# Mutating a minibinder against a putative zinc ribbon domain-containing protein

The target is a putative zinc ribbon domain-containing protein.

Target sequence: MEKICQSCGMPMHTTDLMGIDANGYKNEDYCIYCYEEGEFIQDCTMEEMIEHCADFVDEFNKEKTEPITRDQAIALMEAQFPTLKRWR

Starting minibinder: SELFERRLEKMKRRVLKEELRKARERLEAEGATSGEAIAAALREVRKGVHLFEALAYFLYEAFGKKEDEARQ

The two are predicted to dock like this:
Amino acid sequence: MEKICQSCGMPMHTTDLMGIDANGYKNEDYCIYCYEEGEFIQDCTMEEMIEHCADFVDEFNKEKTEPITRDQAIALMEAQFPTLKRWR
Amino acid sequence: SELFERRLEKMKRRVLKEELRKARERLEAEGATSGEAIAAALREVRKGVHLFEALAYFLYEAFGKKEDEARQ
């Protein structure tokens, strides 16, 4: 079963991508880039997290023939992130 | 798909190269040569590449799959 980070939505294909809780155990809910030592690395609101991801839309667009707007990327993430445990 | 994953790896390498260049320029401009400053900069580079990866998966599911199907 593929696990999806409940903070940023990234798939966690290997245990190396899983975050680490305060006890030093792997956390299957959050990835290593969001969760370390039992705390969220990015202490921010859902909207701020979405903005941080959307800052990279221009890099994604370099491979596209029909570019995605920042607003489209934000709208997509705003629809998905509320289903994640961190943001419920 | 296997095509998306190959494309993603190319995009991640480009993002990594660009973010490393930016980090190096910032460190040089600030005169920051300590190991702590370099490690912090590298942590920020890694976070940026990963946020890009997360964005790419979202966008591929929404838009990229259909574009790939339309091409061939």

All structures here are computed, and each effect on binding reflects a prediction model's assessment of the interface, not a measurement.

## 1. F52→R + L59→A + E67→D

Applied to the starting design, F52→R + L59→A + E67→D is predicted to be strongly deleterious. Originally, binder F52 lies against target F56, E59 and F60, binder L59 meets target F60, I68 and A73, and binder E67 pairs with target K64. The variant cannot be placed reliably, so its contacts are unknown. Lost hydrophobic packing is a plausible cause, though no single mutation can be blamed. The starting sequence remains the working design.

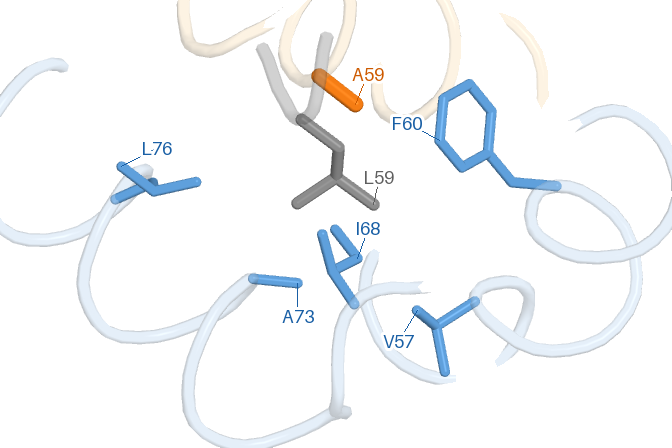
Binder L59→A near target F60, I68 and A73, with the old side chain gray, the new one orange and target residues blue. Here and below, any dashes link polar atoms that lie close in one sampled model; the discussion ignores those that don't recur across predictions.

## 2. G48→R

G48→R is predicted to be neutral and is not kept. The binder's glycine only grazes target F56, whereas arginine rests against it. That gain may be offset elsewhere: among other shifts, binder F52 and L55 lose target F60 and M77, respectively.

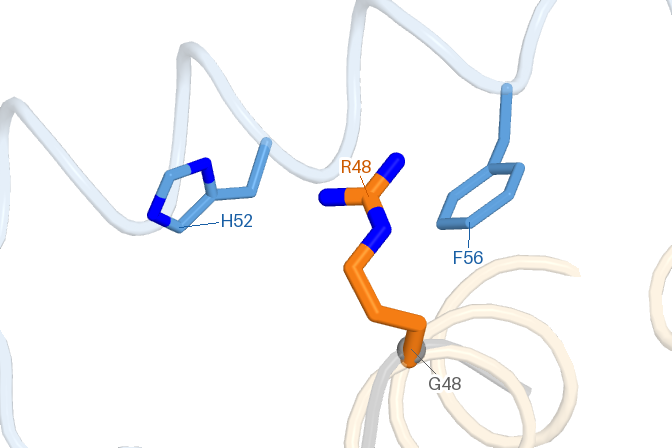
Binder G48→R beside target H52 and F56, with the old binder overlaid on the new pose.

## 3. K47→V

The prediction for K47→V is neutral, leaving the working design unchanged. Binder K47 contacts target I41, while valine meets neighboring Q42 instead, apparently an even trade.

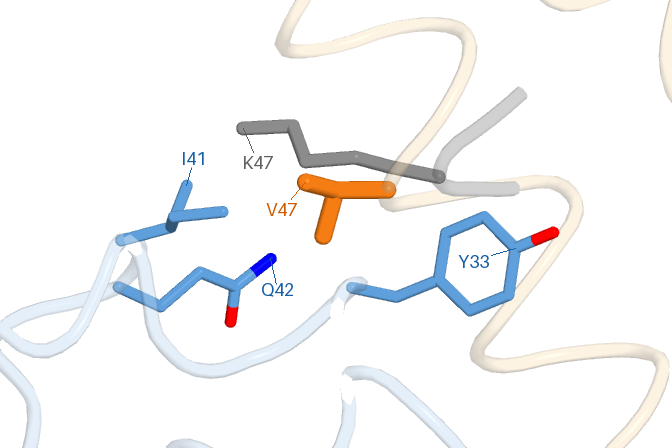
Binder K47→V with target Y33, I41 and Q42.

## 4. K47→I

K47→I is also predicted to be neutral, so lysine stays. Isoleucine retains target I41 and adds Q42. Together with the valine result, this suggests that the position neither needs a positive charge nor profits from a branched hydrophobic side chain.

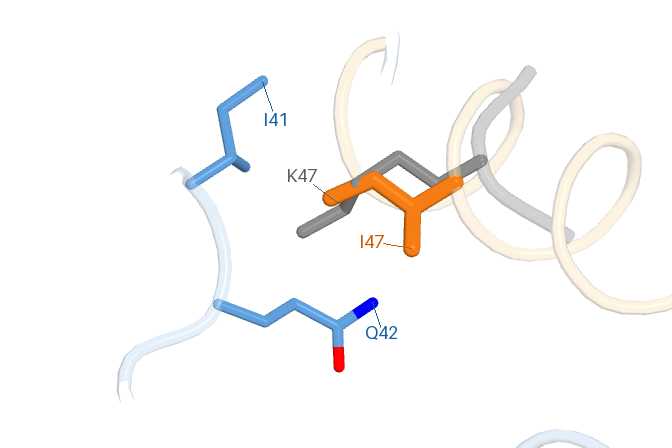
Binder K47→I beside target I41 and Q42.

## 5. R71→F

R71→F is predicted to be neutral and is set aside. Near the binder's C terminus, arginine only brushes target T65, and phenylalanine finds no lasting partner. The position probably lies too far out for a ring to become buried.

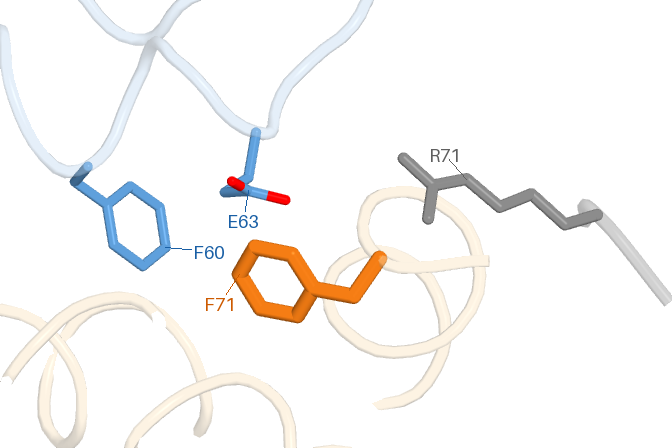
Binder R71→F with target F60 and E63, the old binder superimposed on the new pose.

## 6. R7→K + K10→R + H50→Y

R7→K + K10→R + H50→Y is predicted to be beneficial and becomes the working design. On the binder's first helix, K7 preserves the contact with target E63, and R10 turns a marginal approach to that glutamate into a salt bridge. On the second helix, H50 contacted target M10 and Y33, whereas tyrosine lies against target Y33 and I41. Either the charge pair or the larger ring could help, but this variant does not separate them.

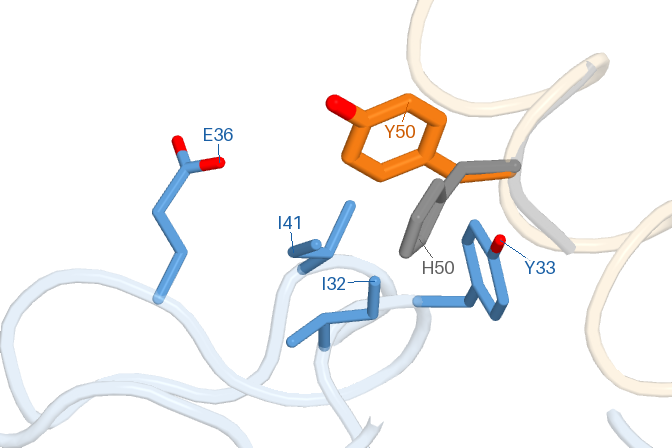
Binder H50→Y near target Y33 and I41, with the old binder overlaid on the new pose.

## 7. R10→K + T33→S + Y50→K

Together, R10→K + T33→S + Y50→K are predicted to be deleterious, and none is retained. Binder K10 still forms a salt bridge with target E63, and binder loop position 33 has no stable target contact either way. Binder K50 keeps target I41 but loses Y33, making lost aromatic packing the likeliest explanation.

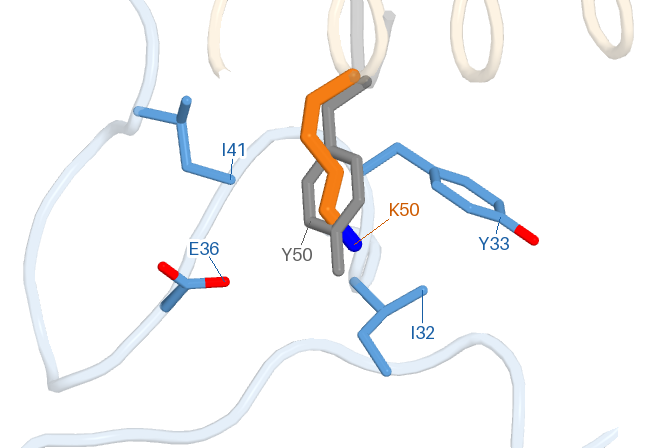
Binder Y50→K among target I32, Y33, E36 and I41.

## 8. E53→Y + Y57→I + E61→W

The variant E53→Y + Y57→I + E61→W is predicted to be neutral and is not adopted. Binder position 53 still meets target Y33, and position 57 still meets target M10 and Y33. Binder W61 retains target P11 and extends to H13, but binder L51 loses target F56. Gains and losses may cancel, or these positions may simply be tolerant.

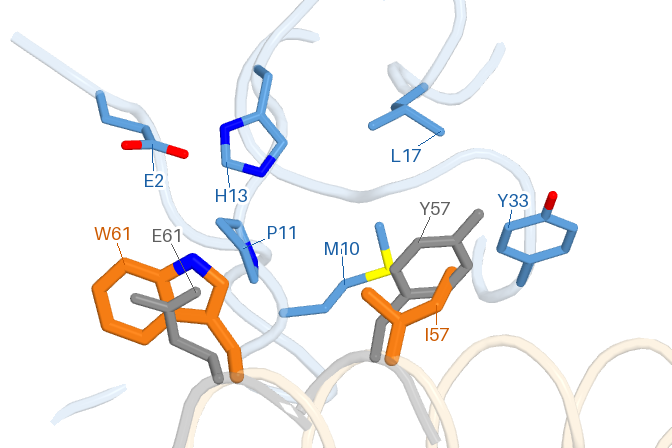
Binder Y57→I + E61→W with target M10, P11, H13 and Y33.

## 9. G48→R

On the current working design, G48→R is predicted to be beneficial and is carried forward. Where glycine only skimmed target Q42 and F56, arginine lies against F56 and hydrogen-bonds to target H52. Its long aliphatic stem and polar tip suit that pair of neighbors. The same mutation was neutral in variant 2, so its value appears to depend on the mutations from variant 6, perhaps through a shift in how the binder sits.

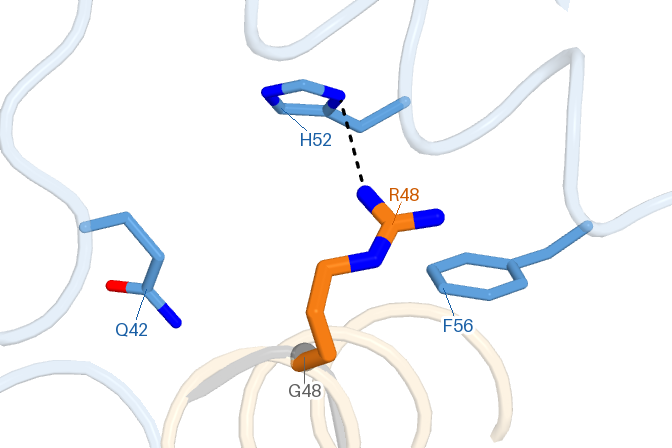
Binder G48→R with target Q42, H52 and F56.

## 10. L59→Y

L59→Y is predicted to be deleterious, so leucine stays. Binder L59 sits against target C53 and F60. Tyrosine hydrogen-bonds to the target C53 backbone and contacts V57, F60 and A73, yet binder F63 loses target Q72 and binder L55 loses target F56. The larger side chain may fit only at its neighbors' expense.

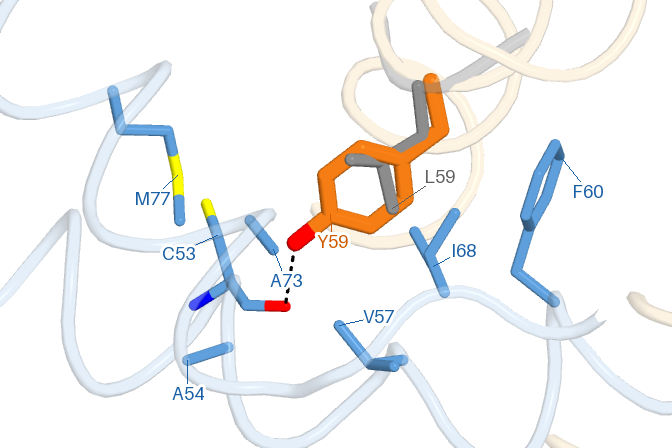
Binder L59→Y among target C53, V57, F60 and A73.

## 11. R14→L + Y57→Q + F63→Y

A strongly deleterious effect is predicted for R14→L + Y57→Q + F63→Y, which is discarded. Binder R14 forms salt bridges with target E59 and E63, and leucine offers no persistent contact in their place. Binder Q57 keeps target M10 but loses Y33. Binder Y63 retains target I68 and L76 but gives up Q72 and a backbone hydrogen bond to K64. The lost charge pairs are a reasonable suspect, though all three mutations could contribute.

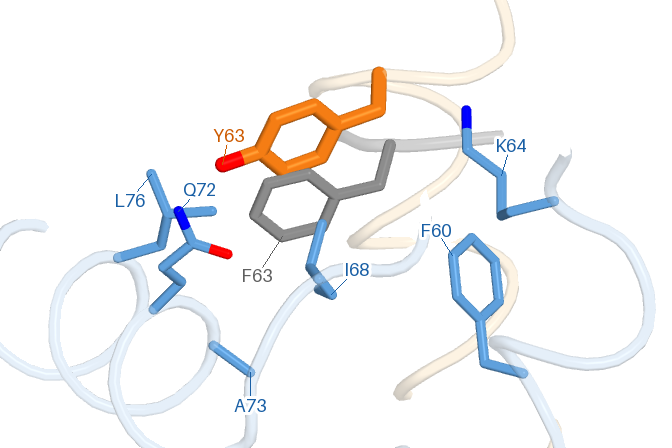
Binder F63→Y near target K64, I68, Q72 and L76.

## 12. R14→H + R48→E + F58→L

R14→H + R48→E + F58→L is predicted to be strongly deleterious, and the working design stands. Binder H14 replaces the salt bridges with hydrogen bonds to target E59 and K62. Binder E48 still hydrogen-bonds to target H52 but leaves F56. Binder F58 spanned target G9, M10, L76, M77 and F81, whereas leucine reaches just L76 and Q80. Weaker charge pairing and a less well filled hydrophobic patch may both matter.

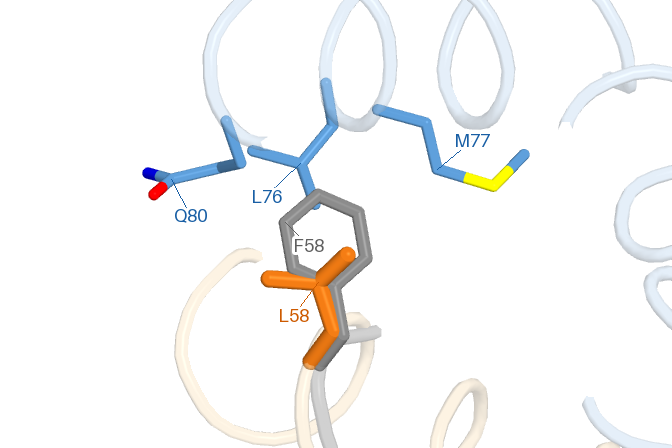
Binder F58→L with target L76, M77 and Q80, the old binder superimposed on the new pose.

## 13. F52→M

F52→M is predicted to be neutral and is not taken forward. Methionine maintains the contact with target F56 while dropping E59, suggesting that a flexible hydrophobic side chain can stand in for the ring. The hydrogen bond from binder R48 to target H52 also disappears, without an evident net cost.

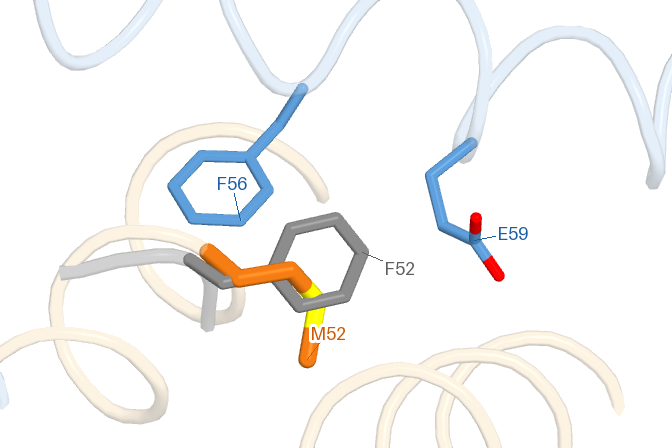
Binder F52→M beside target F56 and E59.

## 14. R46→P + L51→V + A62→G

The combination R46→P + L51→V + A62→G is predicted to be strongly deleterious and is dropped. Proline removes binder R46's salt bridge with target E36. Binder L51 nestled among target Q42, M49, H52 and F56, while the shorter valine scarcely reaches H52 and C53. Binder position 62 stays at the fringe of target L76. Proline and glycine also tend to destabilize helices, so the binder's second helix may itself suffer.

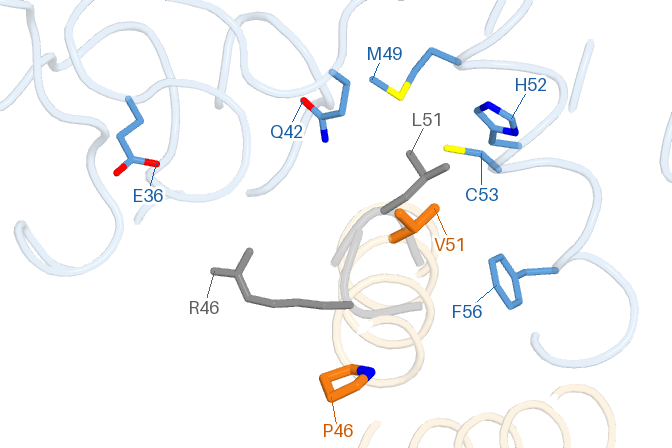
Binder R46→P + L51→V with target E36, Q42, M49, H52 and F56.

## 15. G64→D

G64→D is predicted to be deleterious, so glycine is retained. Binder G64 hardly engages target K64, whereas aspartate forms a salt bridge with it and contacts target F60. However, binder F63 loses its backbone hydrogen bond to that lysine, and binder L59 shifts from target C53 to I68. This rearrangement, or placing a carboxylate against a nonpolar ring, may cost more than the charge pair returns.

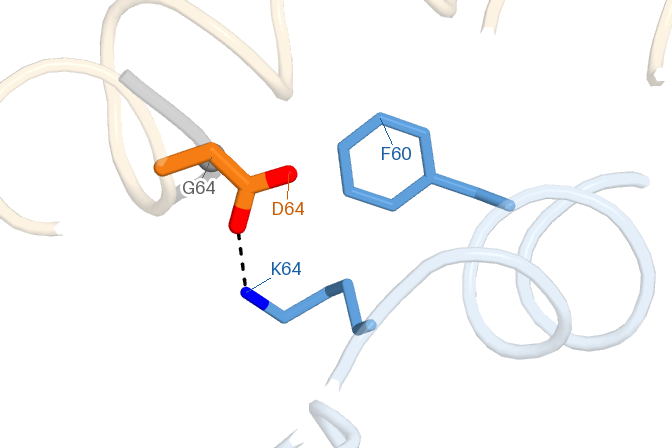
Binder G64→D beside target F60 and K64.

## 16. L55→F

L55→F is predicted to be beneficial and joins the working design. Phenylalanine keeps leucine's contacts with target H52, C53 and F56 and also reaches M49, probably filling this largely hydrophobic site more completely. The gain comes despite loss of the hydrogen bond between binder R48 and target H52, again suggesting that this bond is dispensable.

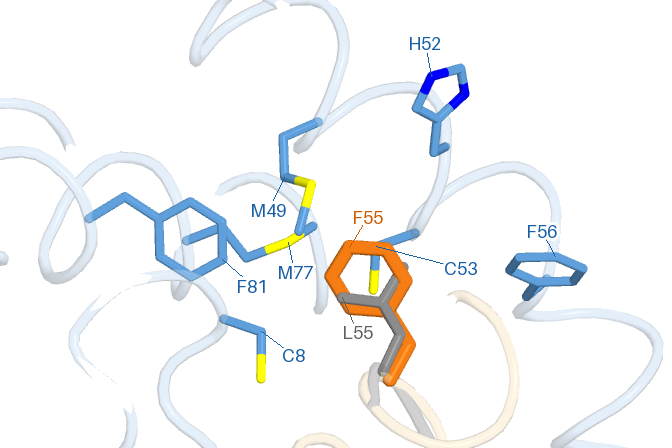
Binder L55→F among target M49, H52, C53 and F56.

## The final design and what the target wants

The best design overall carries R7→K + K10→R + G48→R + H50→Y + L55→F. Its interface is confidently modelled and is predicted to be far better than that of the start.

Final sequence: SELFERKLERMKRRVLKEELRKARERLEAEGATSGEAIAAALREVRKRVYLFEAFAYFLYEAFGKKEDEARQ

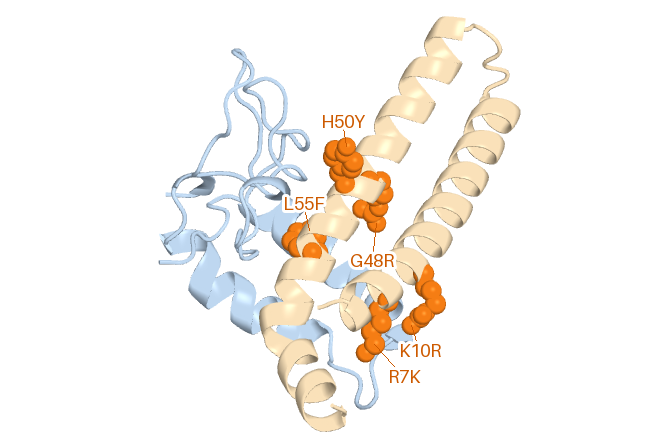
The final complex, with the target pale blue, the binder pale orange and side chains that differ from the start as orange spheres.

The predictions favor a hydrophobic face on the binder's second helix. Binder L51 and F55 cover target M49, H52 and F56, binder L59 meets target C53 and F60, and binder F58 and F63 flank target L76. Single mutations support phenylalanine at binder position 55, leucine over tyrosine at 59, and either phenylalanine or methionine at 52. The case for keeping binder L51, F58 and F63, and for tyrosine at 50 against target Y33, rests on combined mutations.

Around that face, the predictions favor basic side chains: binder R10 and R14 at the target's acidic E59/E63 patch, and binder R46 opposite target E36, though none was tested alone. Binder R48, lying against target F56, helps in the context of variant 6. Binder positions 47 and 71 appear indifferent to the replacements tried.

The predictions argue against shrinking the central hydrophobic residues, removing those salt bridges, or introducing proline or glycine into the contact helix. They also disfavor tyrosine at binder position 59 and aspartate at 64, where a new polar interaction comes with disturbed neighboring contacts.